A nanobody against a peptidoglycan binding-like domain

A phenylalanine sits one residue from the end of the target chain, offering a large aromatic ring on a loop. The target is a peptidoglycan binding-like domain-containing protein from Paracoccaceae, possibly just one domain of it, and the binder is a nanobody. Nothing here is tested at the bench: the structures and all changes in binding are a model's predictions.

Target sequence: MINRRNILISAPAALLCAHAATAQSAGVTVEEVRAVFEQRDRGTRMMAQRGLQGEGYYTGPIDGAWGPGTAEAYRKLIASPRYQRHASGWTWSREAQVIDTLLFLNSDAFL

Starting nanobody: QVQLQESGGGLVQAGGSLRLSCAASGTISSIKSVGWYRQAPGKERELVAGIYTGGITAYADSVKGRFTISRDNAKNTVYLQMNSLKPEDTAVYYCAVTKVNGLLNPAFADYWGQGTQVTVSS

This is the structural model for those sequences.
Amino acid sequence: MINRRNILISAPAALLCAHAATAQSAGVTVEEVRAVFEQRDRGTRMMAQRGLQGEGYYTGPIDGAWGPGTAEAYRKLIASPRYQRHASGWTWSREAQVIDTLLFLNSDAFL
Amino acid sequence: QVQLQESGGGLVQAGGSLRLSCAASGTISSIKSVGWYRQAPGKERELVAGIYTGGITAYADSVKGRFTISRDNAKNTVYLQMNSLKPEDTAVYYCAVTKVNGLLNPAFADYWGQGTQVTVSS
Repeated sequence: MINRRNILISAPAALLCAHAATAQSAGVTVEEVRAVFEQRDRGTRMMAQRGLQGEGYYTGPIDGAWGPGTAEAYRKLIASPRYQRHASGWTWSREAQVIDTLLFLNSDAFL
Repeated sequence: QVQLQESGGGLVQAGGSLRLSCAASGTISSIKSVGWYRQAPGKERELVAGIYTGGITAYADSVKGRFTISRDNAKNTVYLQMNSLKPEDTAVYYCAVTKVNGLLNPAFADYWGQGTQVTVSS
């Protein structure tokens, strides 16, 4: 039974969440998304930004650079009802969850 | 409409290898990601490996270093190379595709293959 609890950025609420009888993972964080974003080639980073722009979360340049605009766009995505419904019940590898979040709005064709 | 056909399953001894194939046909230009999933008796279906646009891959912790997902766009086929197989890998293996948002969460997969049995004997 693991875990640490990253309650949504509220220190008082985090102190009250000591009910670790079941394994719980914290939701994906913007810092985790940044880490995997920075590991991608520039084309993939730009593709991620285009997805955020298409949804209206990002208005900065499509340049593959992580800045405050990209971070804020991912905060909005992660808080959105559409993303939260997708994220509900994730029990997969943390790596896959973070990559899935990075590319959640990707519209580019696979083939 | 996308059709998926898995093949390559079978019986193999522990330590052995198998390669699974997932051949896609139909409106394949709409595919955003492909995942391999498995379901052992009495267990929930779980992600094994996935591949996204741009060739990004993800793996379950239990298979990293042993399994490799890859694609051959000329054949519209995704492969799962499974090495160093263990009895715990015994399951029905499914491929699935997503057409919206490139998601690997199985609740959002749009099309599933019918599955191929992999049995690893000790």

Residues are numbered sequentially along each chain, not by an antibody scheme. That phenylalanine is the target's F110, and the starting nanobody surrounds it with I31, V34, I51, T53 and R71. CDR2 lies against the helix carrying the target's A96, I99, D100 and L103, while CDR3 reaches the target's H86 and W90. Each trial makes one or two swaps in the parent sequence, the best design so far, and is compared with it.

What happens with G102->R in CDR3? Computed binding goes down. The glycine only grazes the target's D100 and N106, and with arginine there the model finds no reliable pose. The loop as it stands may not accommodate a long, charged side chain, but the contacts cannot confirm that.

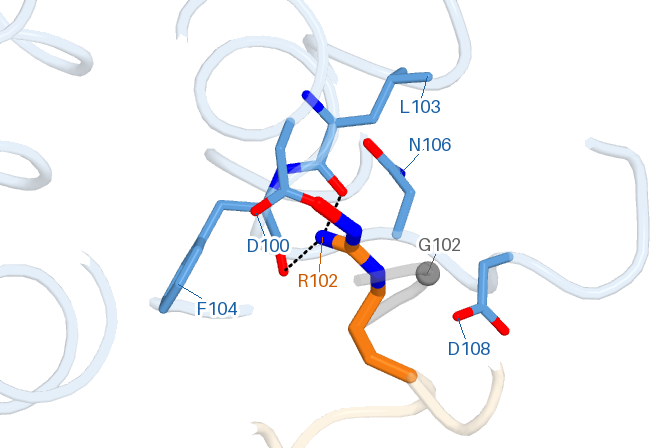
G102->R near the target's D100, F104 and N106, with the old side chain gray, the new one orange and target residues blue. Only one of the repeated predictions is pictured each time, with dashes for its possible hydrogen bonds; the text goes by what most predictions agree on, which may be fewer bonds.

How does K32->W/Y52->F, spanning CDR1 and CDR2, fare? It scores below the parent sequence, and its placement is uncertain. The binder's K32 rests on the target's S107, and Y52 lies on the target's I99 and L103 while hydrogen bonding to D100. Phenylalanine lacks the hydroxyl suited to that bond, and tryptophan is much bulkier than lysine, so either swap could be responsible.

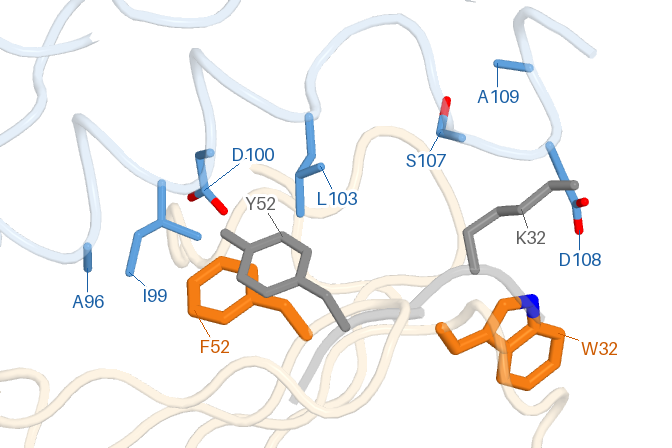
K32->W/Y52->F with the target's I99, D100, L103 and S107.

What about L104->F/P106->A, both in CDR3? The result is a large predicted loss. The binder's L104 just brushes the target's W90 and D100, and P106 has no lasting contact. The variant has no dependable pose, so crowding by the ring and loosening of the loop are only possibilities.

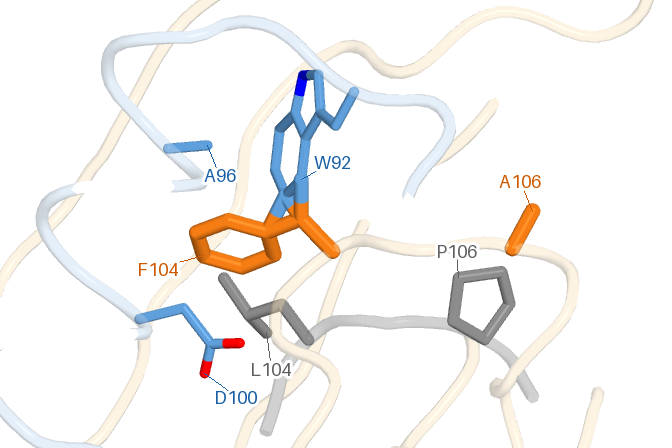
L104->F/P106->A with the target's W92, A96 and D100.

And P106->A by itself? Computed binding drops, again without a trustworthy pose. Since the proline makes no stable contact, its value probably lies in restricting the CDR3 backbone. This loss is smaller than the pair's, which suggests that phenylalanine at binder position 104 adds a cost of its own.

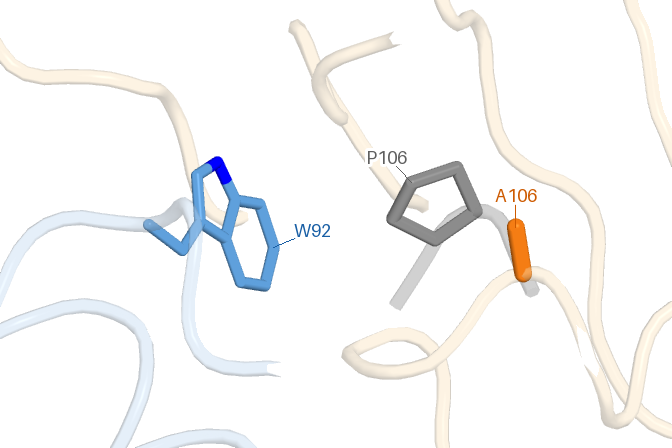
P106->A beside the target's W92.

What does L104->A do? The modelled interface improves. Where leucine hardly reaches the target, alanine sits against its W90 and Q97, with the binder's backbone hydrogen bonding to the target's D100 and to the backbone of T91. The binder's N101 also gains backbone partners in the target's L103 and N106, though the binder's L103 leaves the target's F104. A smaller side chain seems to let the main chain approach closely enough to bond. This variant becomes the parent sequence.

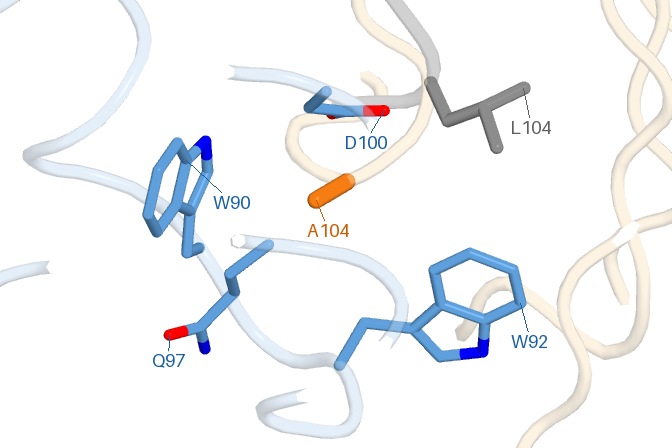
L104->A with the target's W90, W92, Q97 and D100, the old binder laid onto the new pose.

Where does T53->V/N101->I, in CDR2 and CDR3, land? It scores below the parent sequence. The binder's V53 still touches the target's M47 and D108, but gives up threonine's contact with F110 and its hydrogen bond to the D108 backbone. The binder's I101 lies on the target's H86 and F104, without asparagine's bonds to the backbone of L103 and N106. Both swaps trade a polar group for a hydrocarbon one, and the added packing apparently does not repay the lost bonds.

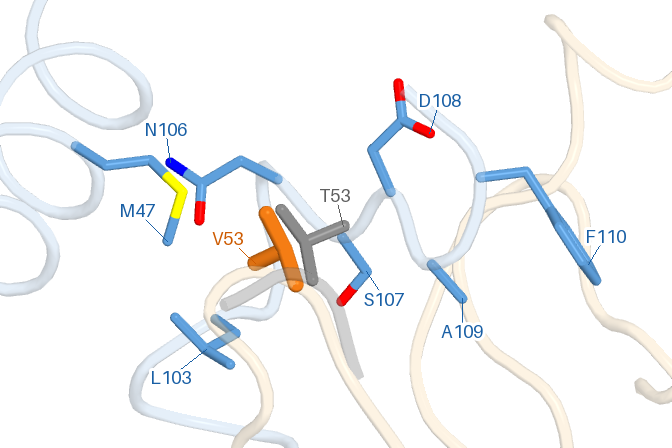
T53->V with the target's M47, D108 and F110.

How does the model respond to Y59->N, at the end of CDR2? With a predicted loss. The tyrosine's backbone hydrogen bonds to the target's S93, whereas asparagine only skims W92, S93 and E95, and the binder's T53 slips off the target's F110. Asparagine has the same backbone groups, so the ring may be helping to hold this stretch in position.

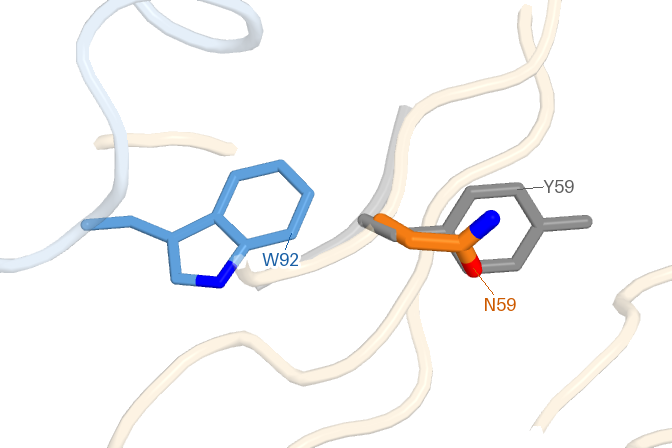
Y59->N beside the target's W92.

What comes of S29->F/K32->F in CDR1? The modelled interface deteriorates. The binder's S29 is in slight contact with the target's A109, and K32 hydrogen bonds to the backbone of S107. Neither new ring finds a lasting partner, and the binder's I31 and V34 both lose the target's F110. Adding hydrophobic surface is of little use if it does not meet the target.

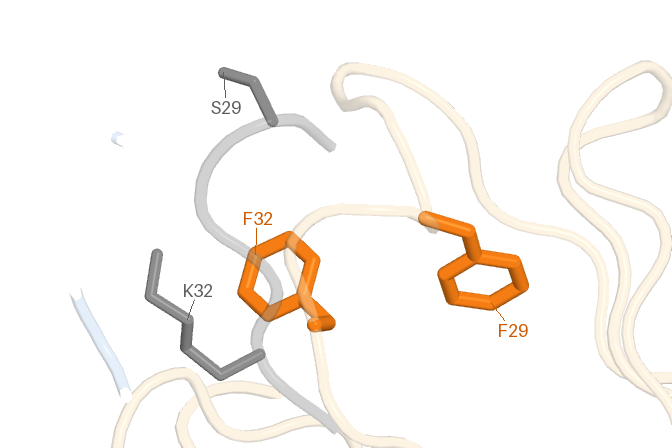
S29->F/K32->F, the old binder laid onto the new pose, with no target residue close enough to draw.

What is the effect of A104->E in CDR3? Computed binding falls steeply, and no convincing pose remains. The alanine fits against the target's W90 and Q97 and next to D100. Glutamate would bring both extra length and a negative charge close to that aspartate.

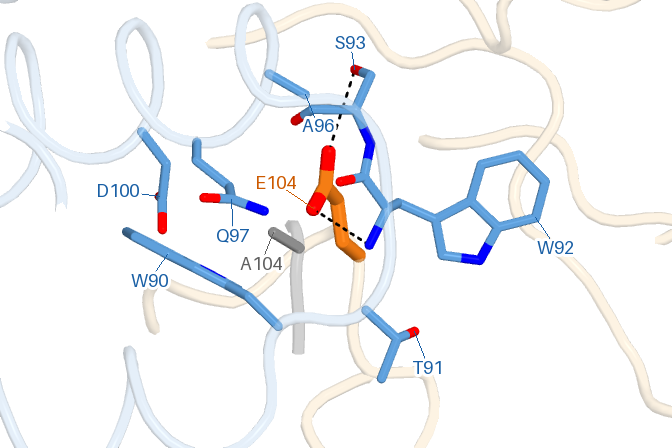
A104->E with the target's W90, T91, Q97 and D100.

And the opposite charge, A104->K? This too scores far below the parent sequence, with no secure placement. Lysine could in principle pair with the target's D100, so charge repulsion alone cannot account for both results. With leucine also behind alanine, the likeliest common cause is size: the backbone bonds to the target's T91 and D100 seem to need a small residue here.

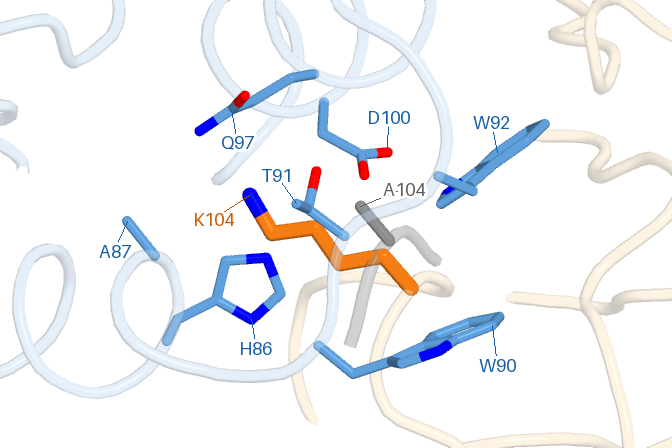
A104->K with the target's H86, W90, T91, Q97 and D100.

What does Y59->P bring? Computed binding goes down. The backbone bond to the target's S93 disappears, and proline, which has no amide hydrogen and constrains the chain, makes no lasting contact. The binder's A104 gains a bond to the target's T91, but T53 loses the target's F110 and N73 loses its L111. As with asparagine, removing the tyrosine appears to disturb distant contacts.

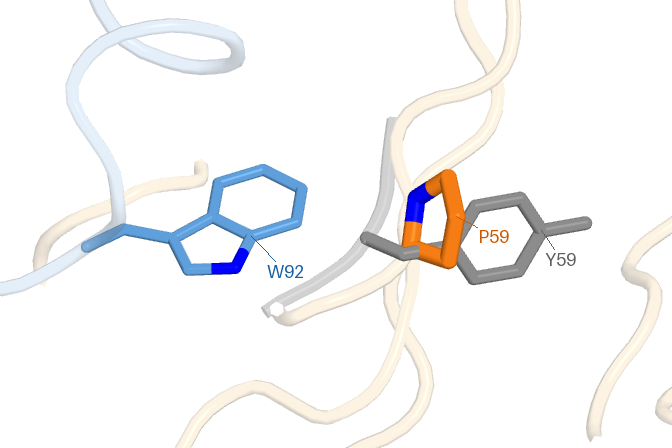
Y59->P beside the target's W92.

How does K32->T/G50->L, in CDR1 and CDR2, turn out? It is a predicted loss. The binder's T32 touches the target's S107 without lysine's hydrogen bond, and L50 reaches the target's W92, where glycine made no contact. The pose moves, however, and the binder's I31, I51 and T53 all lose interactions with the target's F110. One new contact seems poor compensation for unsettling that cluster.

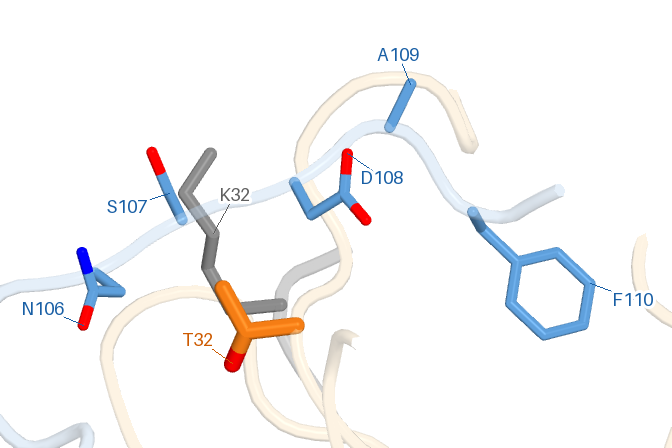
K32->T with the target's N106, S107, D108 and F110.

What happens with T98->Q/G102->R in CDR3? The modelled interface improves. Binder position 98 has no stable target contact before or after. In place of glycine's faint contact with the target's D100, R102 lies along the target's H86 and F104 and hydrogen bonds to the F104 backbone, despite the like charge of R82 nearby. The binder's Y52 gains a bond to the target's A96 backbone, and A104 and P106 add contacts with its T91, while L47 leaves W92 and some contacts with F110 go.

The same arginine brought a predicted loss in the starting design. The difference could come from the binder's A104, its Q98 or both, and neither swap in this pair can take sole credit. Both are carried forward in the parent sequence.

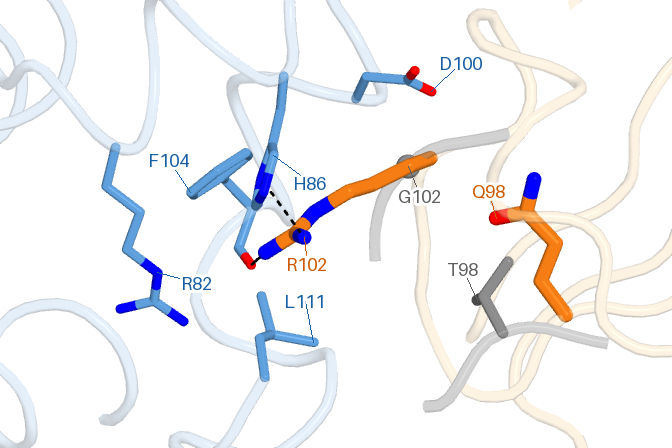
T98->Q/G102->R with the target's R82, H86, D100 and F104.

What follows from Y52->A/N101->L, in CDR2 and CDR3? Computed binding goes down sharply, and the model cannot settle on a pose. The binder's Y52 covers the target's I99, D100 and L103 and hydrogen bonds to D100 and the A96 backbone, while N101 touches the target's L103. Alanine can replace little of what the tyrosine does, making it the natural suspect, although the leucine is not tested separately.

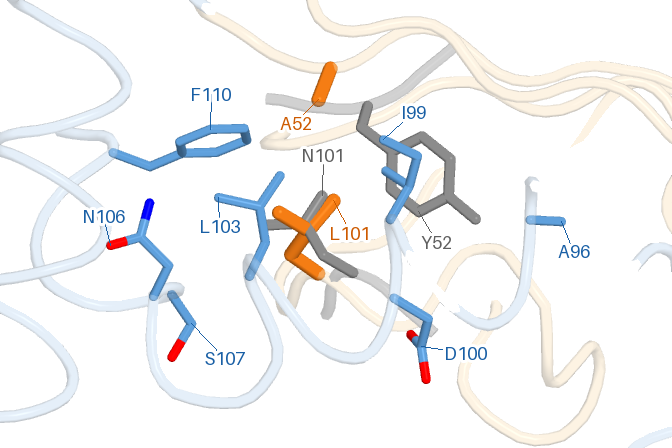
Y52->A/N101->L with the target's A96, I99, D100 and L103.

Where does N101->D/N105->T leave the design? It scores far below the parent sequence. The binder's D101 leaves the target's L103 and bonds through its backbone to R82. T105 also bonds to the target's R82 and touches H86 and F104, replacing asparagine's bond to the H86 backbone and its contact with G89. The nanobody shifts, gaining contacts at the target's D108 and F110, but its Y52 loses the bonds to A96 and D100, and Y59 loses one to E95. The new contacts seem to come at the expense of the grip on that helix.

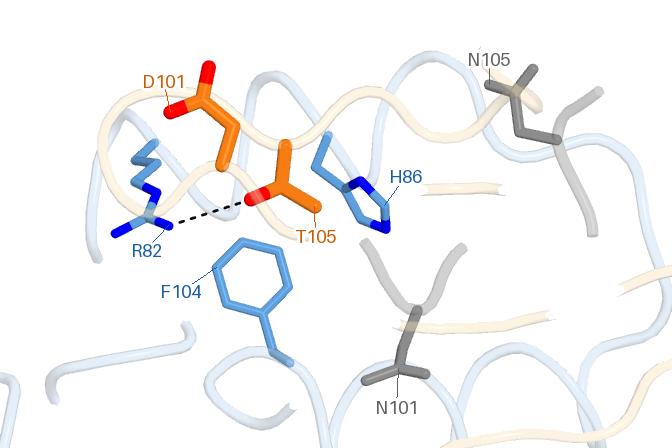
N101->D/N105->T with the target's R82, H86 and F104, the old binder laid onto the new pose.

What does F108->Y in CDR3 change? Computed binding goes up. Both rings rest on the target's H86, and the added hydroxyl shows no hydrogen bond to the target. The only new contact is between the binder's T53 and the target's N106, some way off, so the contacts do not really explain the gain. The tyrosine stays in the parent sequence.

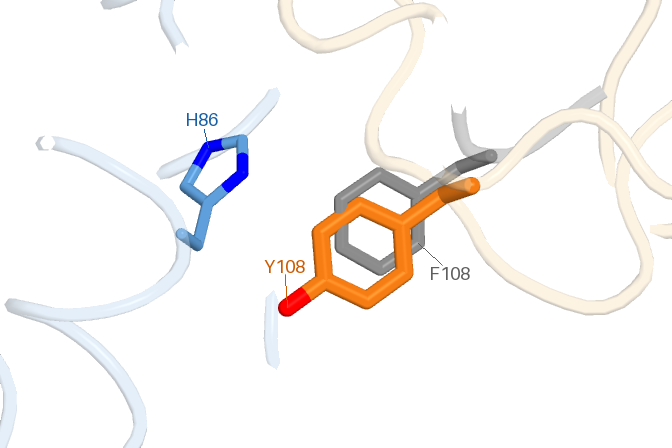
F108->Y beside the target's H86.

How does I31->L/I51->D, in CDR1 and CDR2, compare? The modelled interface deteriorates. The binder's I31 now only grazes the target's F110, while I51 presses against it, and neither replacement keeps contact. The binder's V100 picks up the target's S107, but V34 loses F110 and T53 loses packing on N106 and D108. Aspartate is a poor partner for an aromatic ring and is plausibly the greater problem, though the two swaps are not separated.

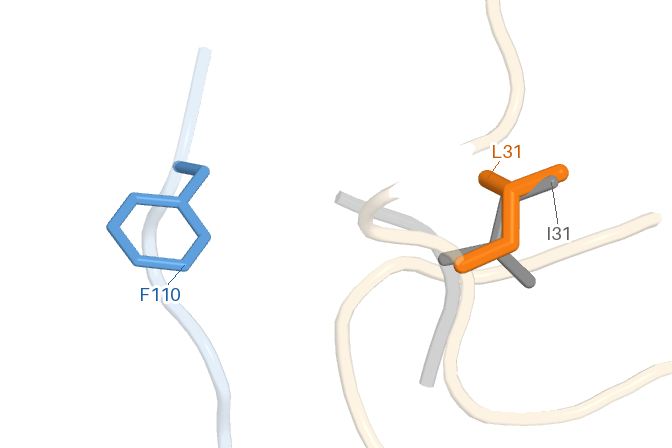
I31->L beside the target's F110.

What is the outcome of I56->E/P106->T, in CDR2 and CDR3? A large predicted loss, with no reliable pose. The binder's I56 nestles among the target's R40, T44, I99 and L103, and P106 now rests on its T91. Glutamate might pair with the target's R40, but it would also put a charge against two hydrophobic side chains. Threonine removes the proline's rigidity, so both swaps may contribute.

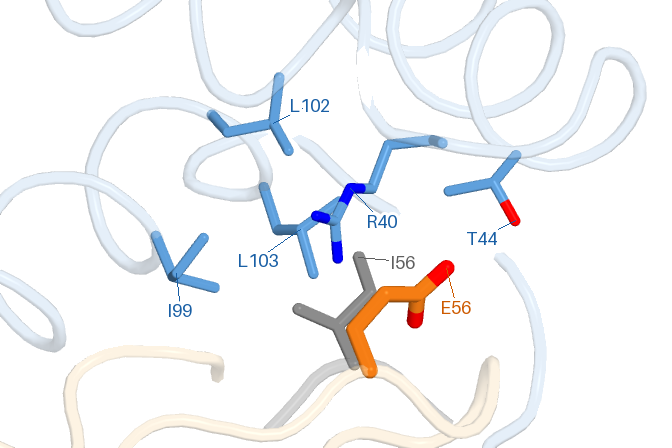
I56->E with the target's R40, T44, I99 and L103, the variant laid onto the earlier design's pose.

The best design overall carries T98->Q/G102->R/L104->A/F108->Y, all in CDR3. Its computed binding is far above that of the starting nanobody, and its interface is modelled with confidence.

Final nanobody: QVQLQESGGGLVQAGGSLRLSCAASGTISSIKSVGWYRQAPGKERELVAGIYTGGITAYADSVKGRFTISRDNAKNTVYLQMNSLKPEDTAVYYCAVQKVNRLANPAYADYWGQGTQVTVSS

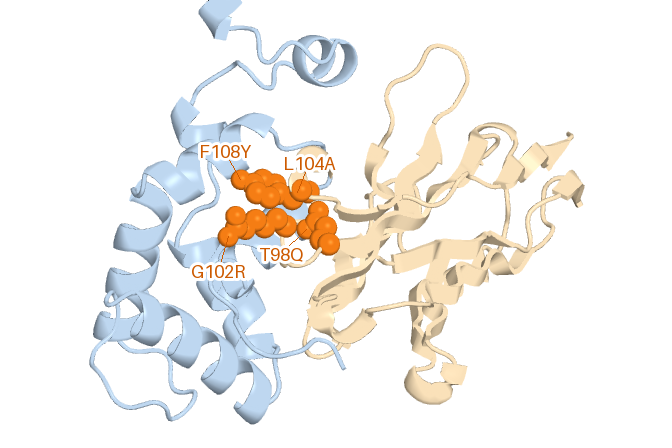
The whole final complex, with the target pale blue, the binder pale orange and the side chains that differ from the start as orange spheres.

So what does this target want from a binder? The predictions favor a largely hydrophobic cradle for the target's F110, made from the binder's V34, I51, T53 and R71, with K32 alongside on the target's S107 and D108. Against the target's I99, D100 and L103, they favor a ring that can hydrogen bond at binder position 52 and a hydrophobic side chain at 56. The binder's Y59 bonds through its backbone to the target's S93 and E95, and K64 forms a salt bridge with E95. Of these binder residues, only Y59 is tested by single swaps.

In CDR3, the clearest predicted preferences are alanine at 104, where the backbone meets the target's T91 and D100, proline at 106, and tyrosine over phenylalanine at 108, against the target's H86. Arginine at 102 suits the target's H86 and F104 in the design that also has Q98 and A104, and the asparagines at 101 and 105 are best kept on present evidence. The predictions argue against long or charged side chains at binder position 104, acids at the hydrophobic positions 51 and 56, extra aromatic bulk in CDR1, and new contacts that pull the binder away from the target's F110 or D100.